Student: The target is the NlpE N-terminal domain-containing protein from Myroides guanonis, and the binder is a nanobody, numbered sequentially.

Target: MKYLILFSLITLSIACSQKDLIIQNIEKNIGSKISKEVKKVYIINENSIACIKCFNAFISYVQDKELDKDELLIVNNTGNSVDIDSFKTKKNTYIMHDYDFISEPHLGVMYIKNSKTDSILNITPENIMDFITSNSR

Starting binder: EVQLQESGGGLVQAGGSLRLSCAASGSLPRLNIRGWYRQAPGKQREVVAVINSFGTANYVDSVKGRFTISRDNAKNTVYLQMNSLKPEDTAVYYCNVWEFGDDFYEEWGKGTLVTVSS

The two are predicted to dock like this:
């Protein structure tokens, strides 16, 4: 007695580990993988001028900072309105003209924990002073 | 205490040029932002241009390509070169400093009048 077993293909959509879409977008734009050690991504987009004063204060903070190996800086200077000479010699820095944003901060900090986006701080007129005070060390 | 003194205002025809100066008395901390603001009659004071300690400058769109901010650290002075002046640039121009430290500190000059005739 031979049993013909009809094998029906049940496709199980296994939920794979989700890749962080923001980190993937950063890697696509900069053309390289982000080290697993990176914990902060500073982003300066020239087109984020809702507050010229807070824009320039945030830039001053980043320009003064020596970036650690766990920190990364992206400068998107599409119209060349930011004087980038001080950024050209910084380590862990990408100067770009055509960054394609999805939900990264245009002016601010992306915090990374365990190779995933942990939080995003957008710099505003209301928070720039507290940011600089809390992070000036 | 830092005190700010503007100079270089005056009357100029449309299309003309002026250079404003702002001297600071006293010492400034290493991290500071110097700037020019203006207030036209019946309007709120608005930012014109800012420059930080590293020479990074930013401008309001209405003056981009016409105005240039610069600083001379030896003279503790900032300048605003204003070219291709328009009647709508008529205002009292104020210089300003922001200082970063344990507390934020801001000082204003007394202002200098710029009048652009048509």
């Amino acid at each position: 007695m031979k049993y013909l077993i009809l094998f029906s293909l049940i496709t199980l959509s296994i939920a794979c580990s989700q890749k962080d879409l923001i980190i993937q977008n950063i890697e696509k734009n900069i053309g390289s993988k982000i080290s697993k050690e990176v914990k902060k991504v500073y982003i300066i987009n020239e087109n984020s001028i809702a507050c010229i004063k807070c824009f320039n204060a945030f830039i001053s903070y980043v320009q003064d900072k020596e970036l650690d190996k766990d920190e990364l800086l992206i400068v998107n200077n599409t119209g060349n309105s930011v004087d980038i000479d001080s950024f050209k010699t910084k380590k862990n820095t990408y100067i770009m003209h055509d960054y394609d944003f999805i939900s990264e901060p245009h002016l601010g900090v992306m915090y990374i924990k365990n190779s995933k986006t942990d939080s995003i701080l957008n710099i505003t007129p209301e928070n720039i002073m507290d940011f600089i005070t809390s992070n000036s060390r | 205490e830092v005190q700010l003194q503007e100079s270089g205002g005056g009357l100029v025809q449309a299309g003309g040029s002026l250079r404003l100066s702002c001297a600071a008395s006293g010492s400034l901390p290493r991290l500071n932002i110097r700037g020019w603001y203006r207030q036209a009659p019946g309007k709120q004071r608005e930012v014109v241009a800012v420059i930080n300690s590293f020479g990074t400058a930013n401008y309001v769109d209405s003056v981009k390509g016409r105005f240039t901010i610069s600083r001379d650290n030896a003279k503790n002075t900032v300048y605003l070169q204003m070219n291709s002046l328009k009647p709508e640039d008529t205002a009292v121009y104020y210089c300003n400093v922001w200082e970063f430290g344990d507390d934020f500190y801001e000082e204003w000059g007394k202002g200098t009048l710029v009048t652009v005739s048509s």

Tutor: Every structure here, and every gain, loss or tie in binding, is computed rather than measured.

Student: Is Glu99Asp, in the binder's CDR3, predicted to strengthen or weaken binding?

Tutor: Predicted to strengthen it, so this design becomes the parent. Neither acid touches the target steadily, and binder Asn52 merely trades a hydrogen bond to target Ser60 for packing. The contacts don't explain the gain.

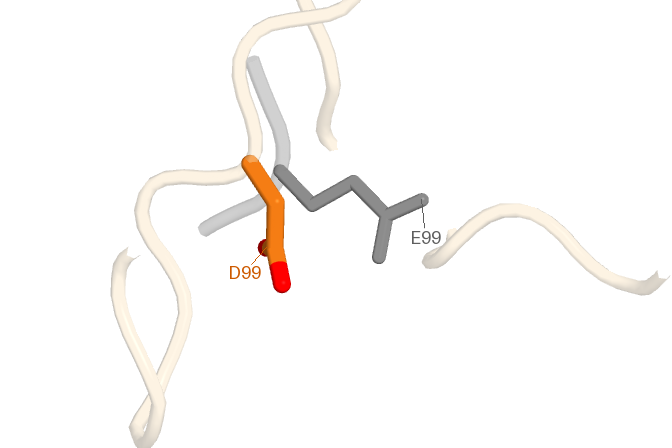
Glu99Asp, with the old side chain gray and the new orange; target residues, blue in close-ups, are too distant to appear. Throughout, dashed lines are the polar contacts of just the one model drawn; the text follows the consensus of the predictions, so the two can differ.

Student: Do Val50Ile, Phe54Leu and Asn58Asp, all in CDR2, reduce binding?

Tutor: Yes, predicted binding falls sharply, with no reliable pose. In the parent, Val50 rests against target Ile52 and Asn56, and Phe54 against target Ser60, Gln63 and Asp64. Binder Asn58 touches target Phe55 and hydrogen-bonds to Asn56. Any of the swaps could be responsible.

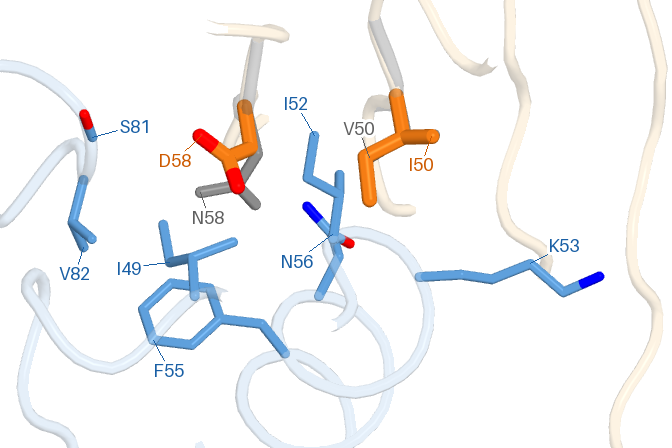
Asn58Asp and Val50Ile, overlaid on the parent's pose near target Ile52, Phe55 and Asn56.

Student: Could Ile33Val, Gly55Asp and Tyr105Arg, one in each CDR, boost affinity?

Tutor: Yes, they are predicted to, and all carry forward. The smaller Val33 keeps isoleucine's packing on target Asn56 and Ala57, while Asp55 and Arg105 make no lasting contact. Binder Val50 and Asn96 now reach target Lys53, and binder Asn52 gains a backbone hydrogen bond to target Asn56. The loops may fit more closely, but no single swap can take credit.

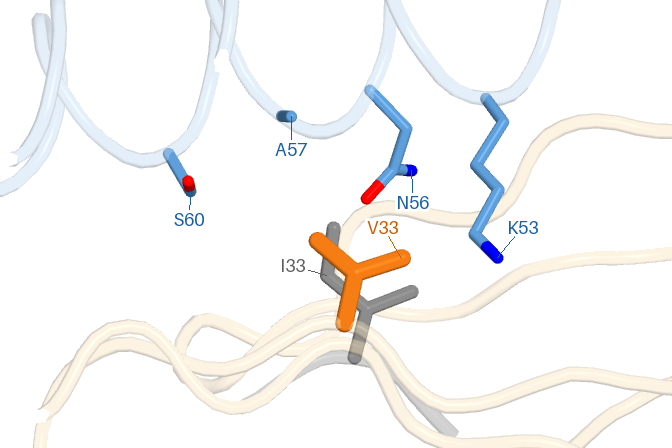
Ile33Val beside target Lys53, Asn56, Ala57 and Ser60.

Student: Are Val33Ile, Asn58Phe and Phe100Val expected to strengthen or weaken binding?

Tutor: Neither; predicted binding stays about level, and the parent remains. Ile33 loses target Ala57. Phe58 gives up hydrogen bonds to target Asn56 and Ser81 but lies against Ile52, Phe55 and Ser81. In CDR3, Val100 keeps target Ala57 but loses Met129 and Ile132. The pose shifts, and new contacts may offset the losses.

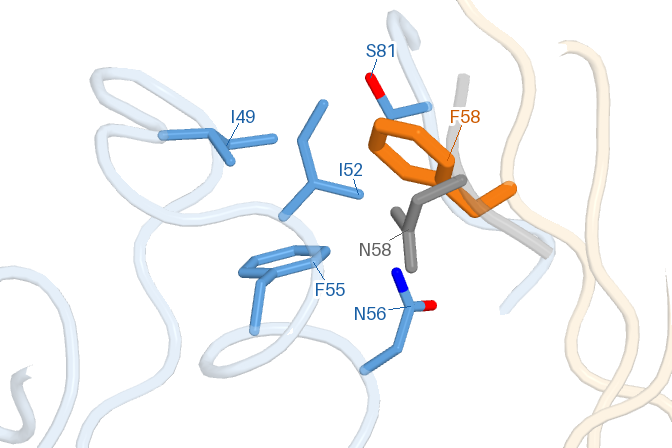
Asn58Phe beside target Ile52, Phe55, Asn56 and Ser81.

Student: Do Leu31Tyr, Phe54Leu and Asn58Asp reduce binding?

Tutor: Yes, heavily in the prediction, and no dependable pose emerges. The parent's Leu31, in CDR1, touches target Ser60 and Asp64, where tyrosine might be crowded. However, the other two swaps also appeared in the earlier collapse, so I suspect one or both.

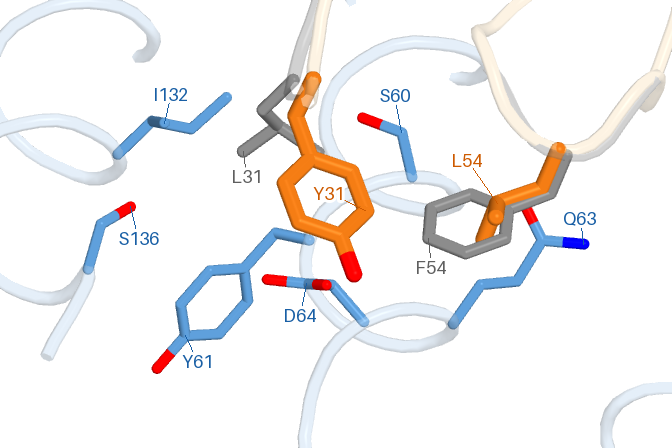
Leu31Tyr and Phe54Leu, overlaid on the parent's pose near target Ser60, Gln63 and Asp64.

Student: Could Pro29Ser in CDR1 and Asp103Glu in CDR3 boost binding?

Tutor: Yes, predicted binding rises, making this the new parent. Position 29 has no stable contact either way. The longer Glu103 just grazes target Thr133, and binder Thr56 gains packing on target Asp83. Serine may relax its loop, but these small changes offer no clear explanation.

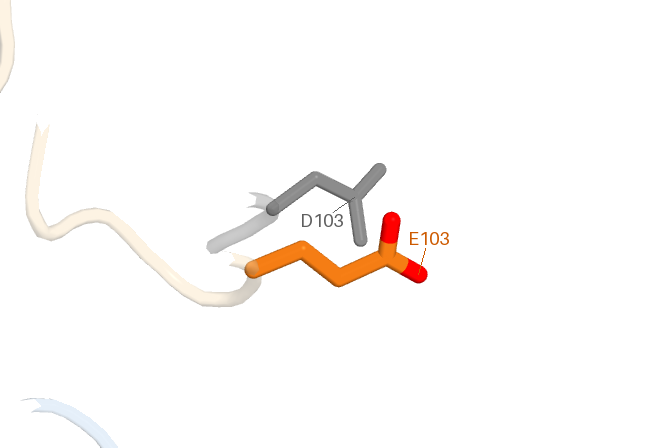
Asp103Glu, with no target residue near enough to draw.

Student: Are Asn96Tyr, Phe100Leu and Gly101Thr, in CDR3, predicted to strengthen or weaken binding?

Tutor: Predicted to weaken it greatly. Tyr96 keeps asparagine's hydrogen bond to target Lys53 and adds packing, but binder Tyr37 and Val50 lose that lysine. Leu100 loses target Met129 and Ile132, and Thr101 loses glycine's faint touch on target Thr133. Valine at 100 shed the same contacts in a design that held level, so crowding around the lysine or a stiffer loop may contribute.

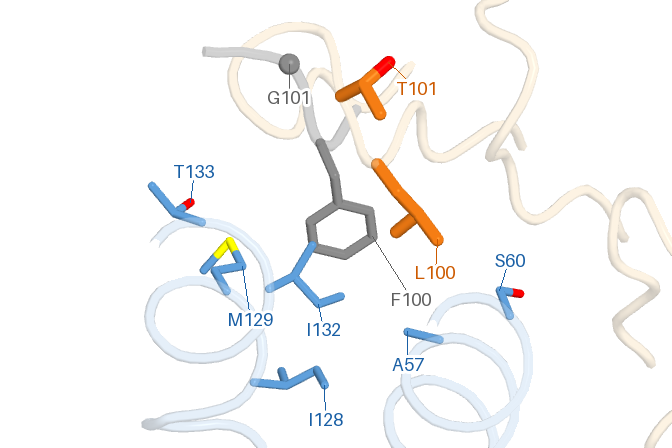
Phe100Leu and Gly101Thr near target Ala57, Met129, Ile132 and Thr133.

Student: Does Phe100Arg alone reduce binding?

Tutor: Yes, the computed loss is large, leaving no trustworthy pose. The binder's phenylalanine covers target Ala57, Met129 and Ile132. That patch is hydrophobic, so arginine probably brings a charge where nothing can balance it.

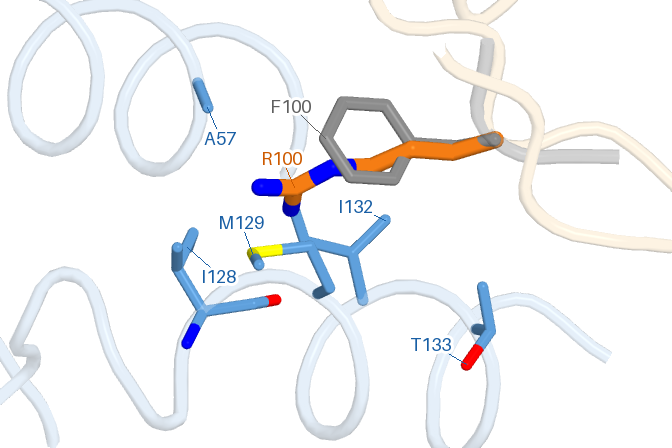
Phe100Arg, overlaid on the parent's pose near target Ala57, Met129 and Ile132.

Student: Could Phe54Met with Asn96Arg boost binding?

Tutor: No, predicted binding drops steeply, and the nanobody docks differently. Met54 leaves target Ser60, Gln63 and Asp64 and only brushes Met129. Arg96 abandons target Lys53 for a salt bridge with Asp64. Repulsion between arginine and lysine could drive the move, though losing the ring may matter too.

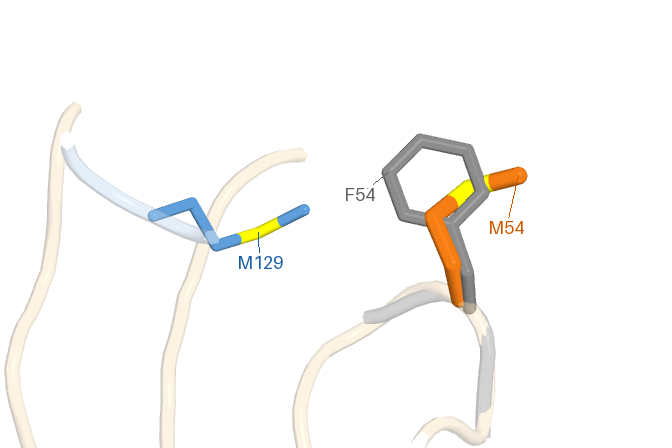
Phe54Met near target Met129, with the parent overlaid on the new pose.

Student: Is Leu31Pro expected to strengthen or weaken binding?

Tutor: Expected to weaken it. Leucine rests on target Asp64, whereas proline touches Ser60 instead, and binder Thr56 loses target Asp83. Proline's shorter reach and rigid backbone probably suit CDR1 less well here.

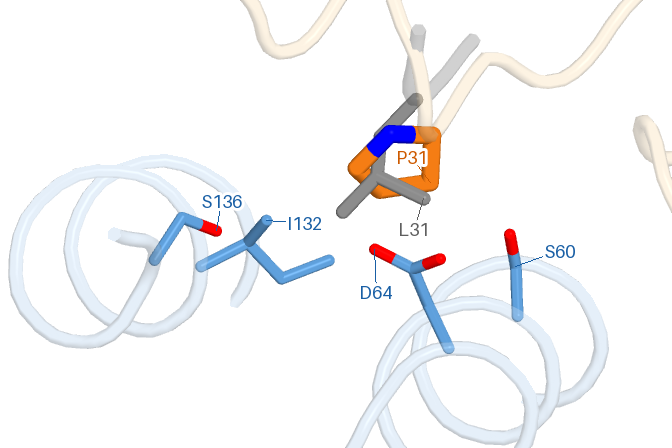
Leu31Pro near target Ser60, Asp64, Ile132 and Ser136.

Student: Does Asn58Arg reduce binding?

Tutor: Yes, by a wide margin in the prediction. Arginine lies against target Ile52 and Phe55 but forfeits asparagine's hydrogen bonds to target Asn56 and the Ser81 backbone. Phenylalanine also lost those bonds, in a design that held level, so the added trouble may be a charge against hydrophobic side chains.

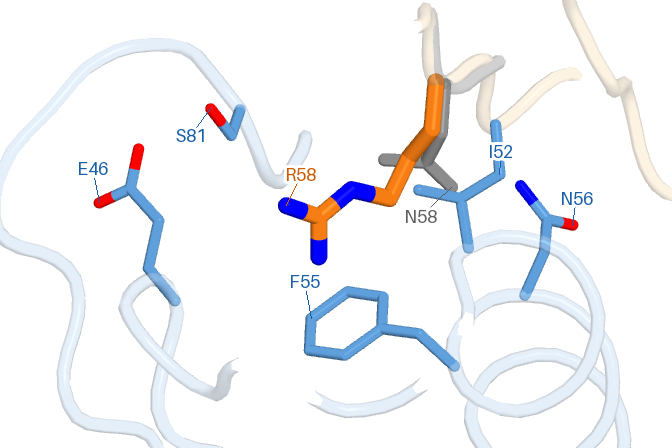
Asn58Arg beside target Ile52, Phe55, Asn56 and Ser81.

Student: Could Phe54Arg boost binding?

Tutor: No, it likely reduces binding, according to the prediction. Arginine forms a salt bridge with target Asp64 and hydrogen-bonds to the Gln63 backbone. Yet the ring's packing on target Ser60 and Asp64 disappears, as does binder Asn52's bond to the target Asn56 backbone. Water competes for polar groups, so the new bonds may not repay those losses.

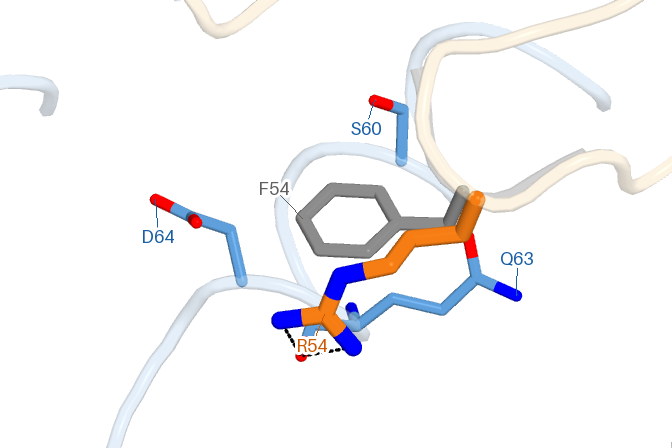
Phe54Arg beside target Ser60, Gln63 and Asp64.

Student: Is Asp102Tyr predicted to strengthen or weaken binding?

Tutor: Neither; predicted binding is about the same, so the parent stays. Aspartate skims target Arg137 and tyrosine skims target Thr133. This CDR3 position seems too peripheral for the change to matter.

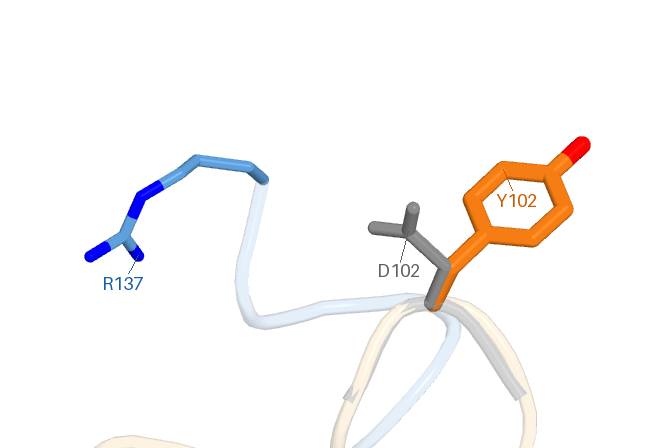
Asp102Tyr near target Arg137.

Student: Do Asn52Ser, Trp98Gln and Phe104Gln reduce binding?

Tutor: Yes, predicted binding collapses, with no credible pose. The parent's Asn52 hydrogen-bonds to target Asn56 and Gln63. Its Trp98 spans target Lys53, Ala57, Ile128 and Met129, and its Phe104 also covers Met129. Serine has less reach and glutamines are poor substitutes for hydrophobic rings, though their separate effects are unknown.

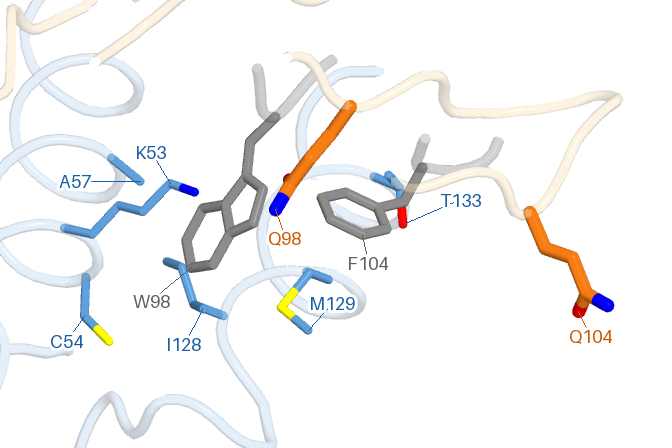
Trp98Gln and Phe104Gln, overlaid on the parent's pose near target Lys53, Ala57, Ile128 and Met129.

Student: Could Val33Thr, Asn52Gln and Phe54Tyr boost binding?

Tutor: No, predicted binding is far weaker, and the pose is unresolved. Threonine adds polarity where Val33 meets target Lys53 and Ala57. Glutamine may overshoot binder Asn52's hydrogen-bond partners, and tyrosine adds a hydroxyl to the ring lying on target Ser60, Gln63 and Asp64. Each swap looks mild, and none is isolated.

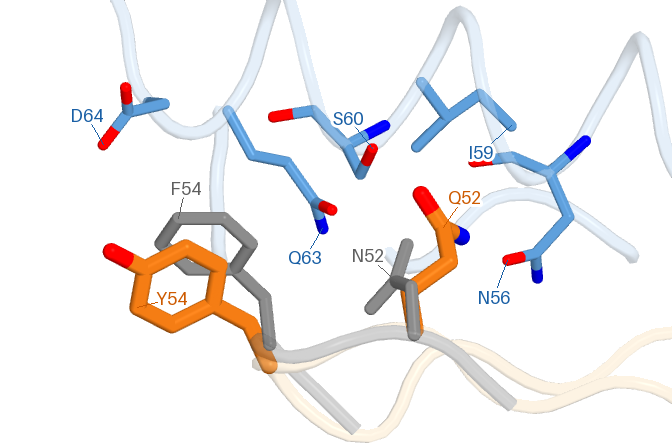
Asn52Gln and Phe54Tyr, overlaid on the parent's pose near target Asn56, Ser60, Gln63 and Asp64.

Student: Which design comes out best overall?

Tutor: The one combining Pro29Ser, Ile33Val, Gly55Asp, Glu99Asp, Asp103Glu and Tyr105Arg. It is predicted to bind far better than the start, with a confidently modelled interface.

Final binder: EVQLQESGGGLVQAGGSLRLSCAASGSLSRLNVRGWYRQAPGKQREVVAVINSFDTANYVDSVKGRFTISRDNAKNTVYLQMNSLKPEDTAVYYCNVWDFGDEFREEWGKGTLVTVSS

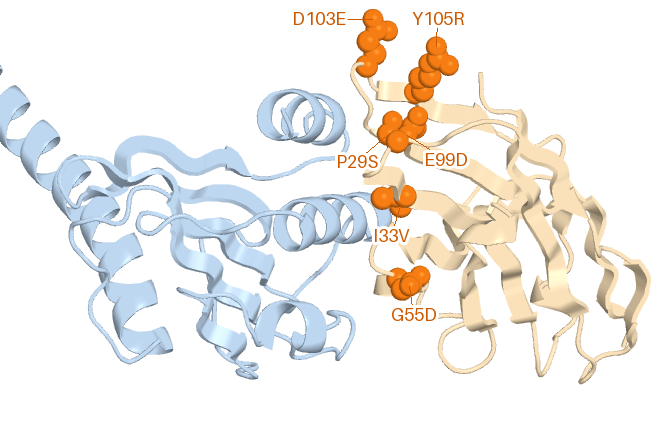
The final complex, target pale blue and binder pale orange, with side chains changed from the start as orange spheres.

Student: What does this target want from a binder?

Tutor: The predictions favor hydrophobic cover beside well-placed hydrogen bonds on a largely helical face. In CDR3, Trp98, Phe100 and Phe104 together cover target Ala57, Ile128, Met129 and Ile132. In CDR2, they favor the ring of Phe54 over target Ser60, Gln63 and Asp64, with compact, neutral Asn52, Thr56 and Asn58 bonding to target Asn56, Gln63 and Ser81.

Target Lys53 is served by small hydrophobic side chains at binder 33 and 50, hydrogen bonds from Tyr37 and Asn96, and a salt bridge from Glu106. Target Asp64 pairs with binder Arg30 and packs against Leu31.

The predictions argue against arginine at binder 54, 58 or 100 and proline at 31, and less directly against pairing Leu54 with Asp58, enlarging 96 or making the CDR3 rings polar. They favor preserving that core and varying its edges, since apart from Ile33Val, every retained swap lies where the binder has little or no target contact.